The target is a putative universal stress protein family protein from Cyanophyceae.

Target sequence: MVLFSKDRILVPTDFSEKSIQAIKETNAFADANTQLYIVHVLKPLEATEPGVVWESVDTEKRTQTILALFEEKFPKSEYEGLVFEVRNGDPTAEIIDYAEYRNIDLIVMPSRGRTGISRFFMGSIAERVVRFAHCPVLVLKQQKKATTATT

Starting design, which serves as the first reference: SKLSISEEELEEFEKKLREKYGDDVEIEEGPNEIVVIIDNEGIRIELYFFDSEDFGNTSFMINAYKDGDYEASAYSSKLEDALEIIDFLEEILQ

The predicted pose of the binder on its target:
């Protein structure tokens, strides 16, 4: 039993090394019945009230840059069947909303430290996702080297 | 304050665990938490039930260790998820 009965798995990513590894490890656990969803949340740009510079920022261009980055890290020739989406807003709110939208059965997140979340980290994205998600959350310590799943 | 698991739920859960893991199951009941432990052949799973007011929708936490090293945690609001999560963690840590 490589995956328990969860068929729709969400892995949020900020493109950190640990989050990329979490995608690879989760994909390695997947079987033919598993659909992996990957989401990146673009935060609103923080600024004083709009000047010309802020009005020239194109959300669509930022989204296209992120889509290209995902394809660079996870080429379709190596990673079939991944669903990737960019959302805009607060990371916690958008992760929760996307999980509901896609009927996610499990959220997988990377461990940020060498110990588990034995106590909740106040204010972190992971802690808030754990508090408000409708489905289980799995936090994995990243392995030193990604391995392709073999049986 | 009250723990996120009732005594009746704990008894039923313990029975299911022992059916699968036998004598490797231990339960430690403390004043502010209940810890369910499964420990065999270098794989240790600890499941914690806390005061139900403390953590939003989450009812329990699982920590998993291999040879003393932390490997994973899991969080859920549904006790029925716990066996599936434990089984998954036992399998991937082999």
């Amino acid at each position: 039993m490589v995956l328990f009965s969860k068929d729709r798995i969400l892995v949020p990513t900020d493109f950190s090394e640990k989050s990329i590894q979490a995608i690879k490890e989760t994909n390695a656990f997947a079987d033919a019945n598993t659909q992996l969803y990957i989401v990146h949340v673009l935060k609103p740009l923080e600024a004083t009230e709009p000047g010309v510079v802020w009005e020239s920022v194109d959300t669509e261009k930022r989204t296209q840059t992120i889509l290209a980055l995902f394809e660079e890290k996870f080429p379709k020739s190596e990673y079939e069947g991944l669903v990737f989406e960019v959302r805009n807003g607060d990371p916690t709110a958008e992760i929760i909303d996307y999980a509901e939208y896609r009927n996610i059965d499990l959220i997988v997140m990377p461990s940020r430290g060498r110990t588990g979340i034995s106590r909740f980290f106040m204010g972190s994205i992971a802690e808030r996702v754990v508090r408000f998600a409708h489905c289980p959350v799995l936090v994995l310590k990243q392995q030193k080297k990604a391995t392709t799943a073999t049986t | 304050s009250k723990l996120s698991i009732s005594e009746e739920e704990l008894e039923e859960f313990e029975k299911k665990l022992r059916e699968k893991y036998g004598d490797d199951v231990e339960i430690e009941e403390g004043p502010n938490e209940i810890v369910v432990i499964i420990d065999n052949e270098g794989i240790r799973i600890e499941l914690y039930f806390f005061d139900s007011e403390d953590f939003g929708n989450t009812s329990f936490m699982i920590n998993a260790y291999k040879d003393g090293d932390y490997e994973a945690s899991a969080y859920s609001s549904k006790l029925e998820d716990a066996l599936e999560i434990i089984d998954f963690l036992e399998e991937i840590l082999q």

Structures and outcomes here are computed, not measured: what each sequence change does is inferred from how a structure prediction model scores the interface.

What happens when asparagine 57 to aspartate is combined with tyrosine 70 to aspartate? In the reference, the binder's loop residue Asn57 pairs backbone to backbone with the target's Arg131, and its side chain hydrogen-bonds to the backbone of Phe132. Tyr70, on the fifth strand, packs against the target's Thr115 and Lys141, and its backbone hydrogen-bonds to Lys141.

Prediction: the modelled interaction gets plainly weaker, so the reference stays as it is. Asp70 forms a salt bridge with Lys141 but loses Thr115, while Asp57 keeps only a slight touch on Arg131. Probably the new charge pair does not repay the lost ring and hydrogen bonds, though the two replacements are not separated.

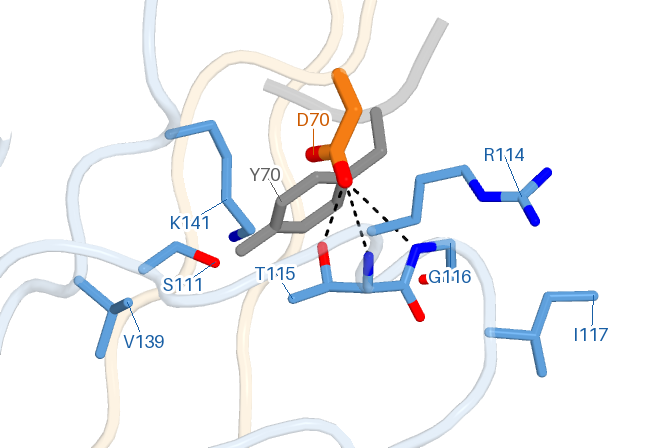
Tyrosine 70 to aspartate beside the target's Thr115 and Lys141, with the old side chain gray, the new one orange and the target's residues blue. In every panel, a dashed line is a polar contact in that particular model; the text counts only contacts that most of the models share.

Does the interface accept methionine 61 to glutamate, serine 73 to threonine and glutamate 90 to methionine? Met61, on the fourth strand, only grazes the target's Ile117. Ser73, on the fifth, pairs through its backbone with Val139. Glu90, on the second helix, has no steady contact.

Prediction: this mutant is disfavored by the calculation, by a plain margin, and is not kept. Glu61 now lies against the target's Arg119, and Thr73 keeps its backbone pairing. Elsewhere, Asn57 loses its side-chain bond to Phe132, and the binder's Asp81 loses a salt bridge with Lys6. Those losses may matter, but the contacts do not show which replacement causes them.

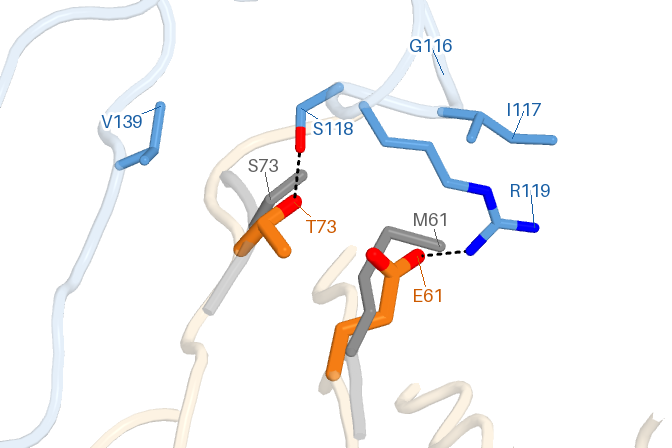
Serine 73 to threonine and methionine 61 to glutamate, with the target's Ile117, Arg119 and Val139.

How does the fifth strand respond to serine 73 to tyrosine and tyrosine 75 to lysine, made together with isoleucine 85 to valine on the second helix? Ser73 pairs with the target's Val139. Tyr75 pairs with Val137 and packs its ring on Ile117 and Val130. Ile85 rests on Phe4.

Prediction: the modelled interaction gets much weaker, and the reference is unchanged. The model no longer places these residues with confidence, so there are no new contacts to read. A likely contributor is Lys75, which puts a positive charge where a ring had met nonpolar side chains.

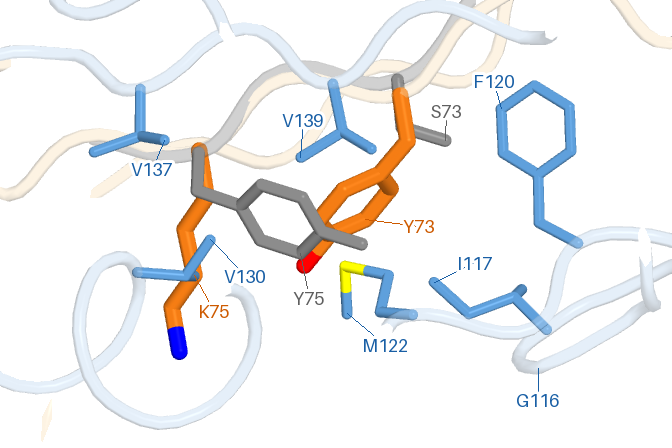
Serine 73 to tyrosine and tyrosine 75 to lysine, near the target's Ile117, Val130, Val137 and Val139.

Can phenylalanine 55 to asparagine and phenylalanine 88 to leucine be made together? Phe55, in a loop, lies lightly against the target's Val130 and Arg131. Phe88, on the second helix, packs among Leu3, Phe4, Phe29 and Leu138.

Prediction: the calculation sees practically no difference, and the reference is retained. Leu88 still packs on Phe29 but gives up its other main partners, and Asn55 only brushes Arg131. Leucine is smaller than phenylalanine yet still nonpolar, which may be why the pair is tolerated.

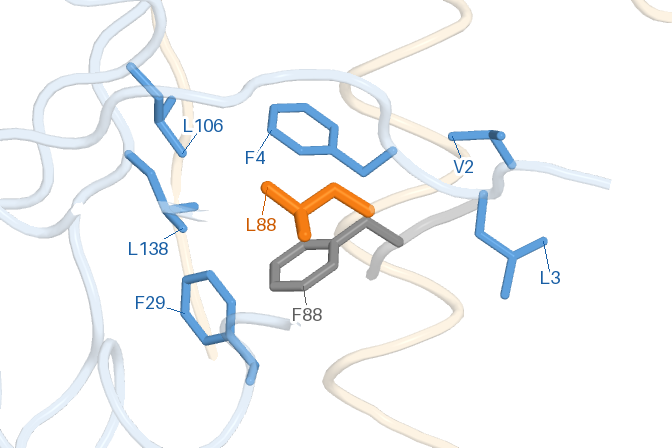
Phenylalanine 88 to leucine among the target's Leu3, Phe4, Phe29 and Leu138.

What if the second helix takes three replacements: aspartate 81 to arginine, phenylalanine 88 to lysine and isoleucine 92 to phenylalanine? Asp81 forms a salt bridge with the target's Lys6, Phe88 packs as before, and Ile92 sits on Phe29.

Prediction: much weaker, as modelled, and nothing is carried forward. Arg81 turns to the backbone of Asp105 and to Pro136, and Phe92 packs on Phe29 and Leu140. Lys88 merely skims Leu3, Phe4 and Phe29. A charged side chain in that nonpolar cluster is a plausible cause, though the three changes are not told apart.

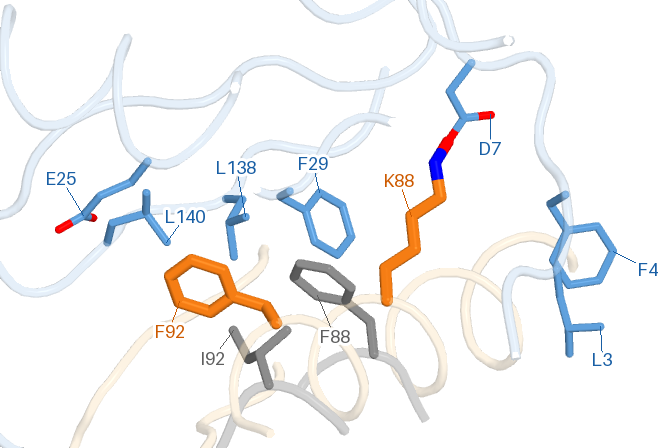
Phenylalanine 88 to lysine and isoleucine 92 to phenylalanine, with the target's Phe4, Phe29, Leu138 and Leu140.

Would a ring of a different character serve at the same place? This mutant has phenylalanine 88 to histidine, with glutamate 91 to glutamine. Glu91, one helical turn from Phe88, packs on the target's Met1 and hydrogen-bonds to its backbone.

Prediction: the replacements are strongly disfavored by the calculation, and the reference stands. His88 reaches Leu3 and Phe4 but not Phe29 or Leu138, while Gln91 leaves Met1 and just grazes Leu3. Histidine is more polar than phenylalanine, so it probably suits this cluster less well, but the loss at Glu91 may contribute.

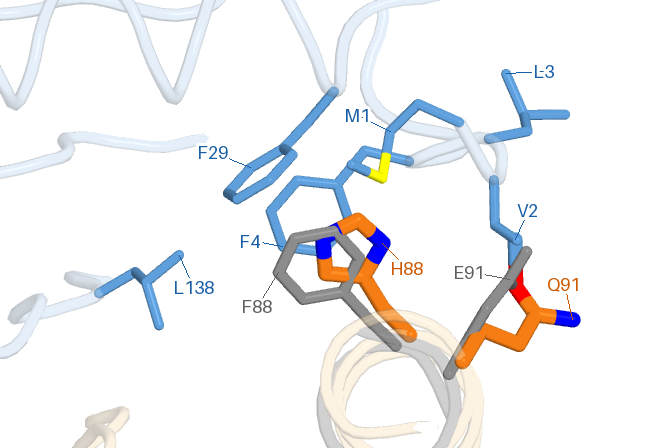
Phenylalanine 88 to histidine and glutamate 91 to glutamine, with the target's Met1, Leu3, Phe4 and Phe29.

What follows from asparagine 40 to histidine and aspartate 81 to methionine? Asn40, on the second strand, has no steady contact with the target. Asp81 holds its salt bridge with the target's Lys6.

Prediction: the modelled interaction gets plainly stronger, and this mutant, with both replacements, becomes the reference. Met81 packs on Val2, Leu3, Phe4 and Pro136 in place of the salt bridge, while His40 still touches nothing. The nonpolar side chain probably suits these neighbors better than a charge does, although the two replacements are not tested singly.

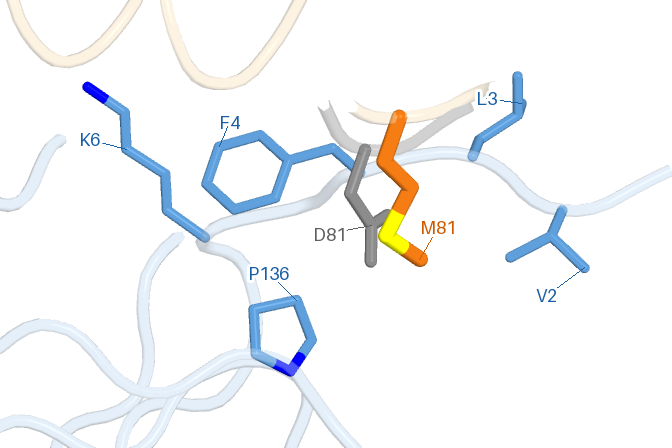
Aspartate 81 to methionine, with the target's Val2, Leu3, Phe4, Lys6 and Pro136.

How does the new reference take tyrosine 70 to serine, lysine 78 to alanine and isoleucine 85 to proline? Tyr70 still packs on the target's Thr115 and Lys141. Lys78, in a loop, lies on Val2, and Ile85 now packs on both Phe4 and Pro136.

Prediction: a large loss in the modelled interaction, so the reference is kept. Ser70 retains a hydrogen bond to Thr115, Ala78 barely meets Leu3, and Pro85 packs on Leu3 and Phe4. The hydrogen bonds from Asn57 and Thr58 to the target disappear. Proline tends to disturb helices and serine is far smaller than tyrosine, so either could be to blame.

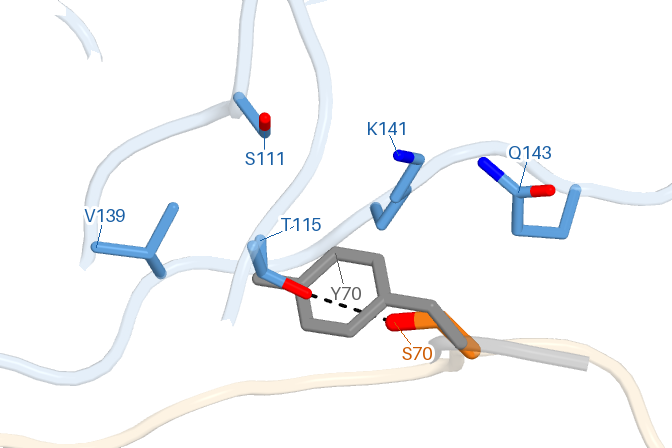
Tyrosine 70 to serine, with the target's Thr115, Val139 and Lys141.

What do glutamate 33 to methionine, methionine 81 to asparagine and glutamate 91 to alanine do together? Glu33, in a loop, makes a salt bridge with the target's Arg119. Met81 packs on Val2, Leu3, Phe4 and Pro136, and Glu91 now only skims Lys6.

Prediction: strongly disfavored by the calculation, with no change of reference. Met33 has no steady contact, Asn81 keeps Pro136 alone, and Ala91 packs on Phe29. The binder's Glu71 also loses its salt bridge with Lys141. Asparagine is shorter and more polar than methionine, which probably accounts for part of the loss.

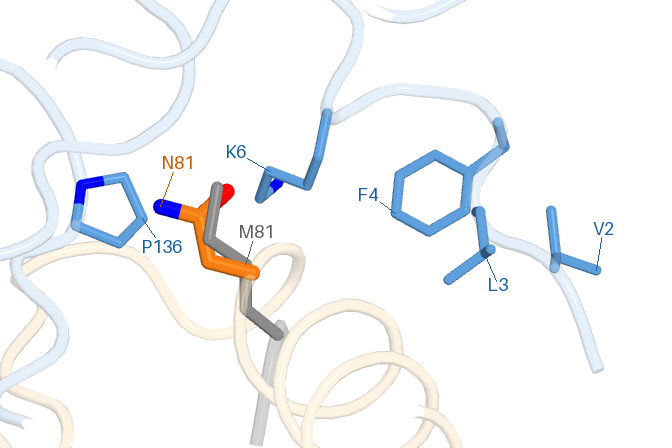
Methionine 81 to asparagine, with the target's Val2, Leu3, Phe4 and Pro136.

Is there a gain from glutamate 33 to isoleucine, asparagine 63 to tyrosine and glutamate 80 to asparagine? Glu33 has its salt bridge with the target's Arg119. Asn63, on the fourth strand, and Glu80, on the second helix, lightly touch Gly116 and Val2.

Prediction: the modelled interaction gets much weaker, and the reference remains. The binder's predicted placement shifts, Ile33 and Asn80 have no steady contact, and Tyr63 only grazes Ile117. Asn57 loses both hydrogen bonds, while Asp54 gains a salt bridge with Arg131. Isoleucine cannot pair with Arg119's charge, but the contacts do not show what moves the binder.

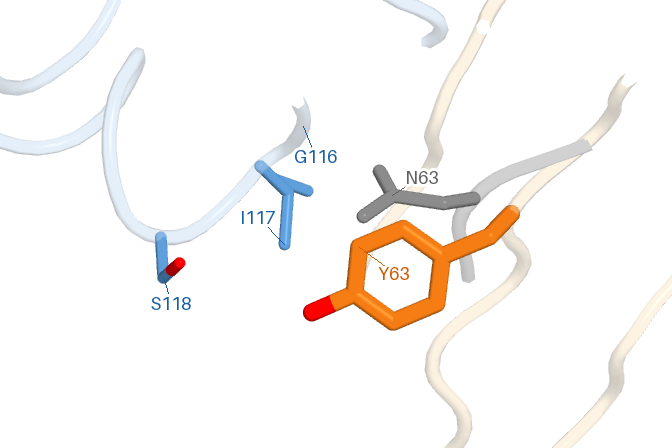
Asparagine 63 to tyrosine, with the target's Gly116, Ile117 and Ser118.

What becomes of the fifth strand with alanine 74 to valine, tyrosine 75 to phenylalanine and, in the loop just after it, serine 77 to proline? Ala74 barely reaches the target's Val137 and Leu138. Tyr75 packs on Phe120, Val130 and Val139 and pairs with Val137, while Ser77 has no steady contact.

Prediction: favored by the calculation, by a plain margin, and all three replacements pass into the reference. Val74 packs on Leu138, and Pro77 on Cys135 and Pro136. Phe75 keeps its pairing and packs on Ile117, Phe121, Val130 and Val139. Each new side chain is less polar or larger and nonpolar, which probably suits these neighbors, but the gain cannot be divided among them.

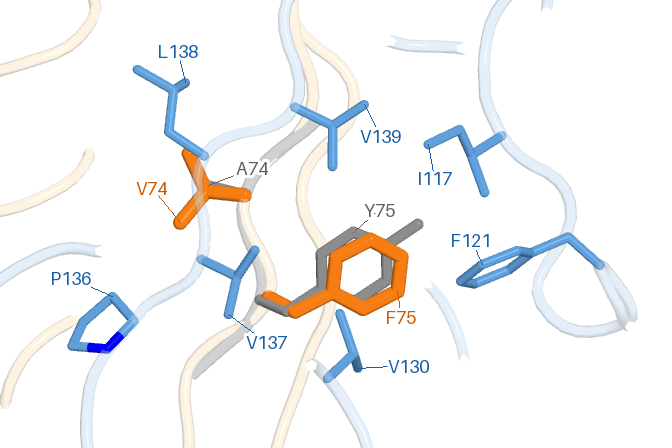
Tyrosine 75 to phenylalanine and alanine 74 to valine, with the target's Ile117, Phe121, Val130 and Leu138.

Can the same region take phenylalanine 75 to asparagine and proline 77 to isoleucine, along with glutamate 33 to glutamine? Phe75 and Pro77 have the contacts just described, and Glu33 its salt bridge with the target's Arg119.

Prediction: the modelled interaction drops sharply, and the reference holds. Asn75 keeps the strand pairing and adds a side-chain hydrogen bond to the backbone of Val137, but packs only on Val130 and Pro136. Ile77 moves to His134 and Cys135, and Gln33 hardly touches Arg119. Asparagine is probably too polar and small to replace the ring, though it does not act alone here.

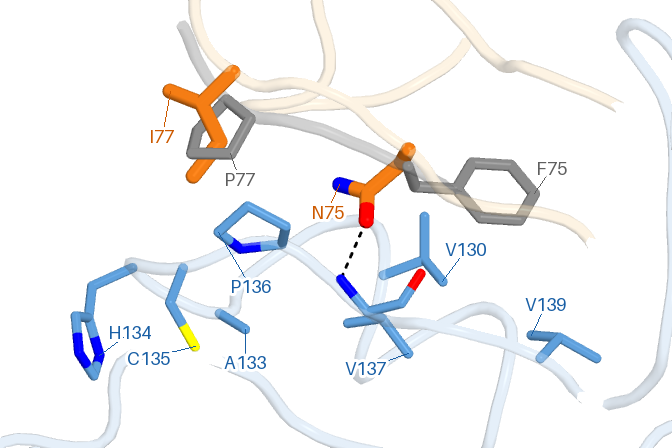
Phenylalanine 75 to asparagine and proline 77 to isoleucine, with the target's Val130, His134, Cys135 and Pro136.

What does glutamate 71 to proline do, alongside glutamate 80 to arginine? Glu71, on the fifth strand, pairs with the target's Lys141 through its backbone and also forms a salt bridge with it. Glu80 barely touches Leu3.

Prediction: plainly weaker in the model, so neither replacement is adopted. Pro71 keeps a backbone hydrogen bond with Lys141 and packs on Gln143, but the salt bridge is gone. Arg80 touches Leu3 as lightly as before. Losing the charge pair is the likelier cause, though Arg80 is not ruled out.

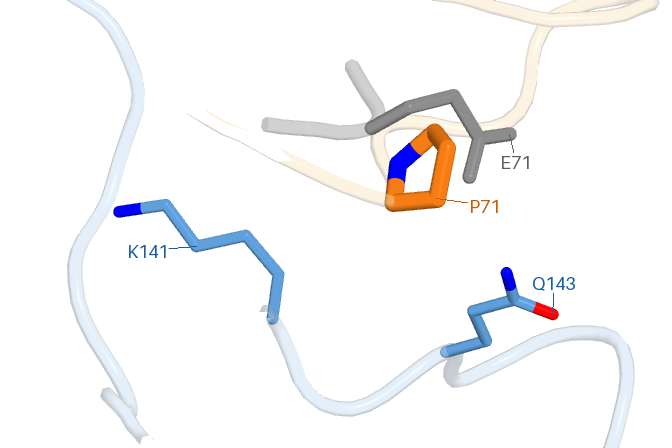
Glutamate 71 to proline, with the target's Lys141 and Gln143.

Does more bulk on the helix help? The mutant carries methionine 81 to tryptophan, proline 77 to valine and isoleucine 92 to glutamate. Met81 packs on the target's Leu3, Phe4 and Pro136, Pro77 on Cys135 and Pro136, and Ile92 on Phe29.

Prediction: strongly disfavored by the calculation, leaving the reference in place. Trp81 keeps its partners, adds Val2 and hydrogen-bonds to that residue's backbone. Val77 shifts to His134, and Glu92 trades Phe29 for a salt bridge with Lys6. Replacing a nonpolar side chain with a charged one at 92 may be costly, but the three effects stay entangled.

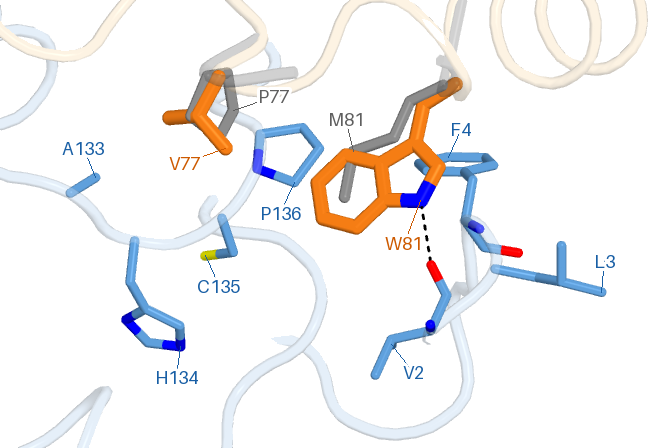
Methionine 81 to tryptophan and proline 77 to valine, with the target's Val2, Phe4, His134 and Pro136.

How much changes with serine 76 to alanine and methionine 81 to glutamine? Ser76, at the end of the fifth strand, just touches the target's Pro136, and Met81 packs on Leu3, Phe4 and Pro136.

Prediction: the modelled interaction is essentially level, and the reference is not replaced. Ala76 packs on Pro136. Gln81 loses Phe4 but stays on Leu3 and Pro136, and its side chain hydrogen-bonds to the backbone of Leu3. That bond may offset the lost nonpolar contact.

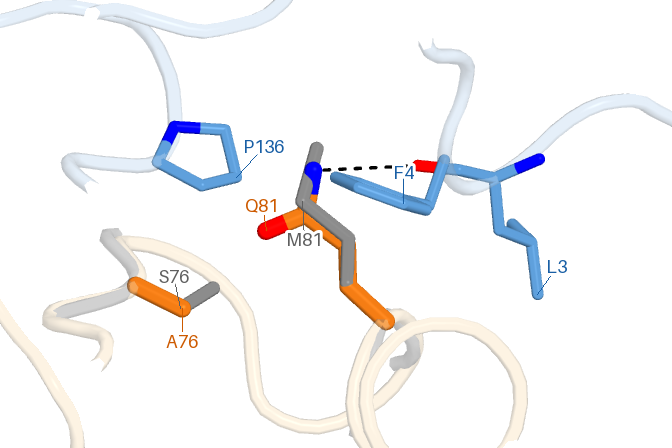
Methionine 81 to glutamine and serine 76 to alanine, with the target's Leu3, Phe4 and Pro136.

What if serine 76 to alanine comes instead with alanine 72 to methionine and glutamate 84 to aspartate? Ala72, on the fifth strand, lightly touches the target's Val139 and its neighbors. Glu84, on the second helix, packs on Phe4, and its side chain hydrogen-bonds to the backbone of Leu3 and Phe4.

Prediction: no real difference by the calculation, and the reference continues. Met72 packs on Leu138 and Leu140, and Ala76 on Pro136. Asp84 still packs on Phe4 but loses the hydrogen bonds, perhaps because its side chain is shorter. The added nonpolar contact may balance that loss.

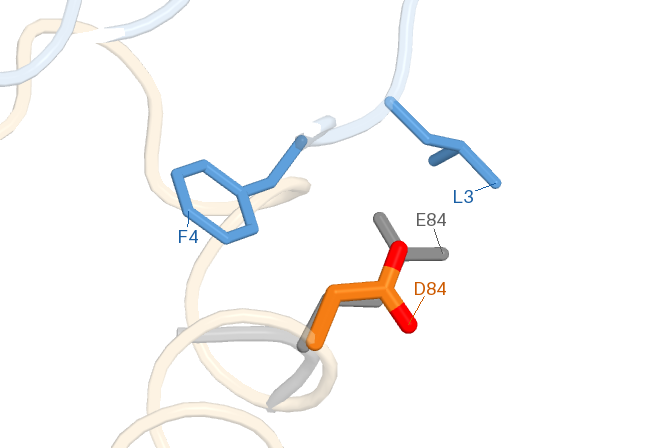
Glutamate 84 to aspartate, with the target's Leu3 and Phe4.

Where does the balance fall for glutamate 33 to glutamine with phenylalanine 55 to tryptophan? Glu33 holds its salt bridge with the target's Arg119, and Phe55 now packs on Arg119 and Phe121.

Prediction: the modelled interaction stays about where it was, and the reference is kept. Gln33 has no steady contact, while Trp55 packs on Arg119 and Val130. Tryptophan is also a large aromatic, so its contacts may make up for the missing charge pair.

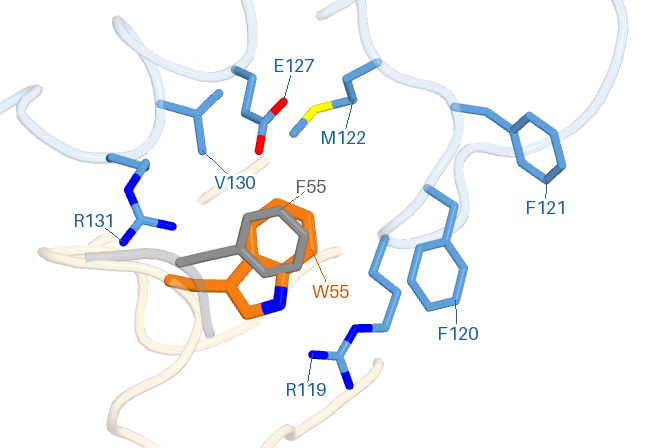
Phenylalanine 55 to tryptophan, with the target's Arg119, Phe121, Val130 and Arg131.

And what of aspartate 54 to tyrosine, phenylalanine 55 to leucine and glutamate 80 to glutamine? Asp54's backbone hydrogen-bonds to the target's Arg131, Phe55 packs on Arg119 and Phe121, and Glu80 grazes Leu3.

Prediction: near parity once more, with the reference retained. Tyr54 keeps the backbone hydrogen bond, Leu55 only brushes Val130 and Arg131, and Gln80 has no steady contact. The contacts do not explain why losing Phe55's packing costs so little.

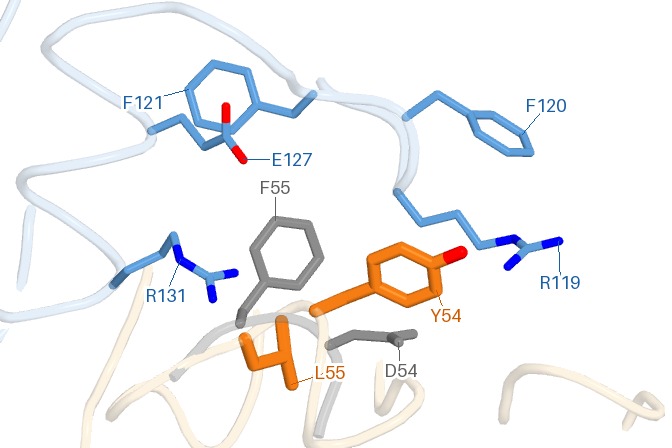
Phenylalanine 55 to leucine and aspartate 54 to tyrosine, with the target's Arg119, Phe121 and Arg131.

The best design overall is therefore the last reference adopted, carrying His40, Val74, Phe75, Pro77 and Met81. Its modelled interaction is far stronger than that of the starting design.

Final design: SKLSISEEELEEFEKKLREKYGDDVEIEEGPNEIVVIIDHEGIRIELYFFDSEDFGNTSFMINAYKDGDYEASVFSPKLEMALEIIDFLEEILQ

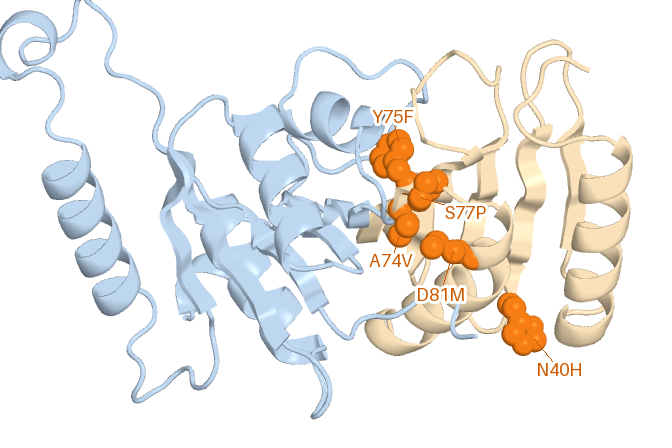
The whole final complex, target pale blue and binder pale orange, with the side chains that differ from the start shown as orange spheres.

What, then, do the predictions favor against this target? The binder's fifth strand, paired with the target's Val137, Val139 and Lys141, carries much of the interface. Position 75 wants a nonpolar aromatic: phenylalanine is in the favored mutant, while lysine and asparagine appear only in much weaker ones. Tyrosine at 70 and glutamate at 71 look worth keeping beside Lys141. Valine at 74 and proline at 77 arrive with a gain, but their shares are unknown.

On the second helix, position 88 wants a nonpolar side chain; leucine is tolerated, whereas lysine and histidine accompany large losses. Methionine suits 81, glutamine seems acceptable, and the mutants with arginine, asparagine or tryptophan there fare badly in company. Isoleucine is the safer choice at 85 and 92, though neither is tested alone. Loop position 55 is permissive, and the salt bridge from Glu33 appears dispensable in at least one setting. Asn57's hydrogen bonds are worth preserving, since they are lost or reduced in several weaker mutants. Above all, the predictions advise against putting charge or strong polarity into the nonpolar contacts at 75 and 88, and against assuming that a new salt bridge or a bulkier side chain will repay what it displaces.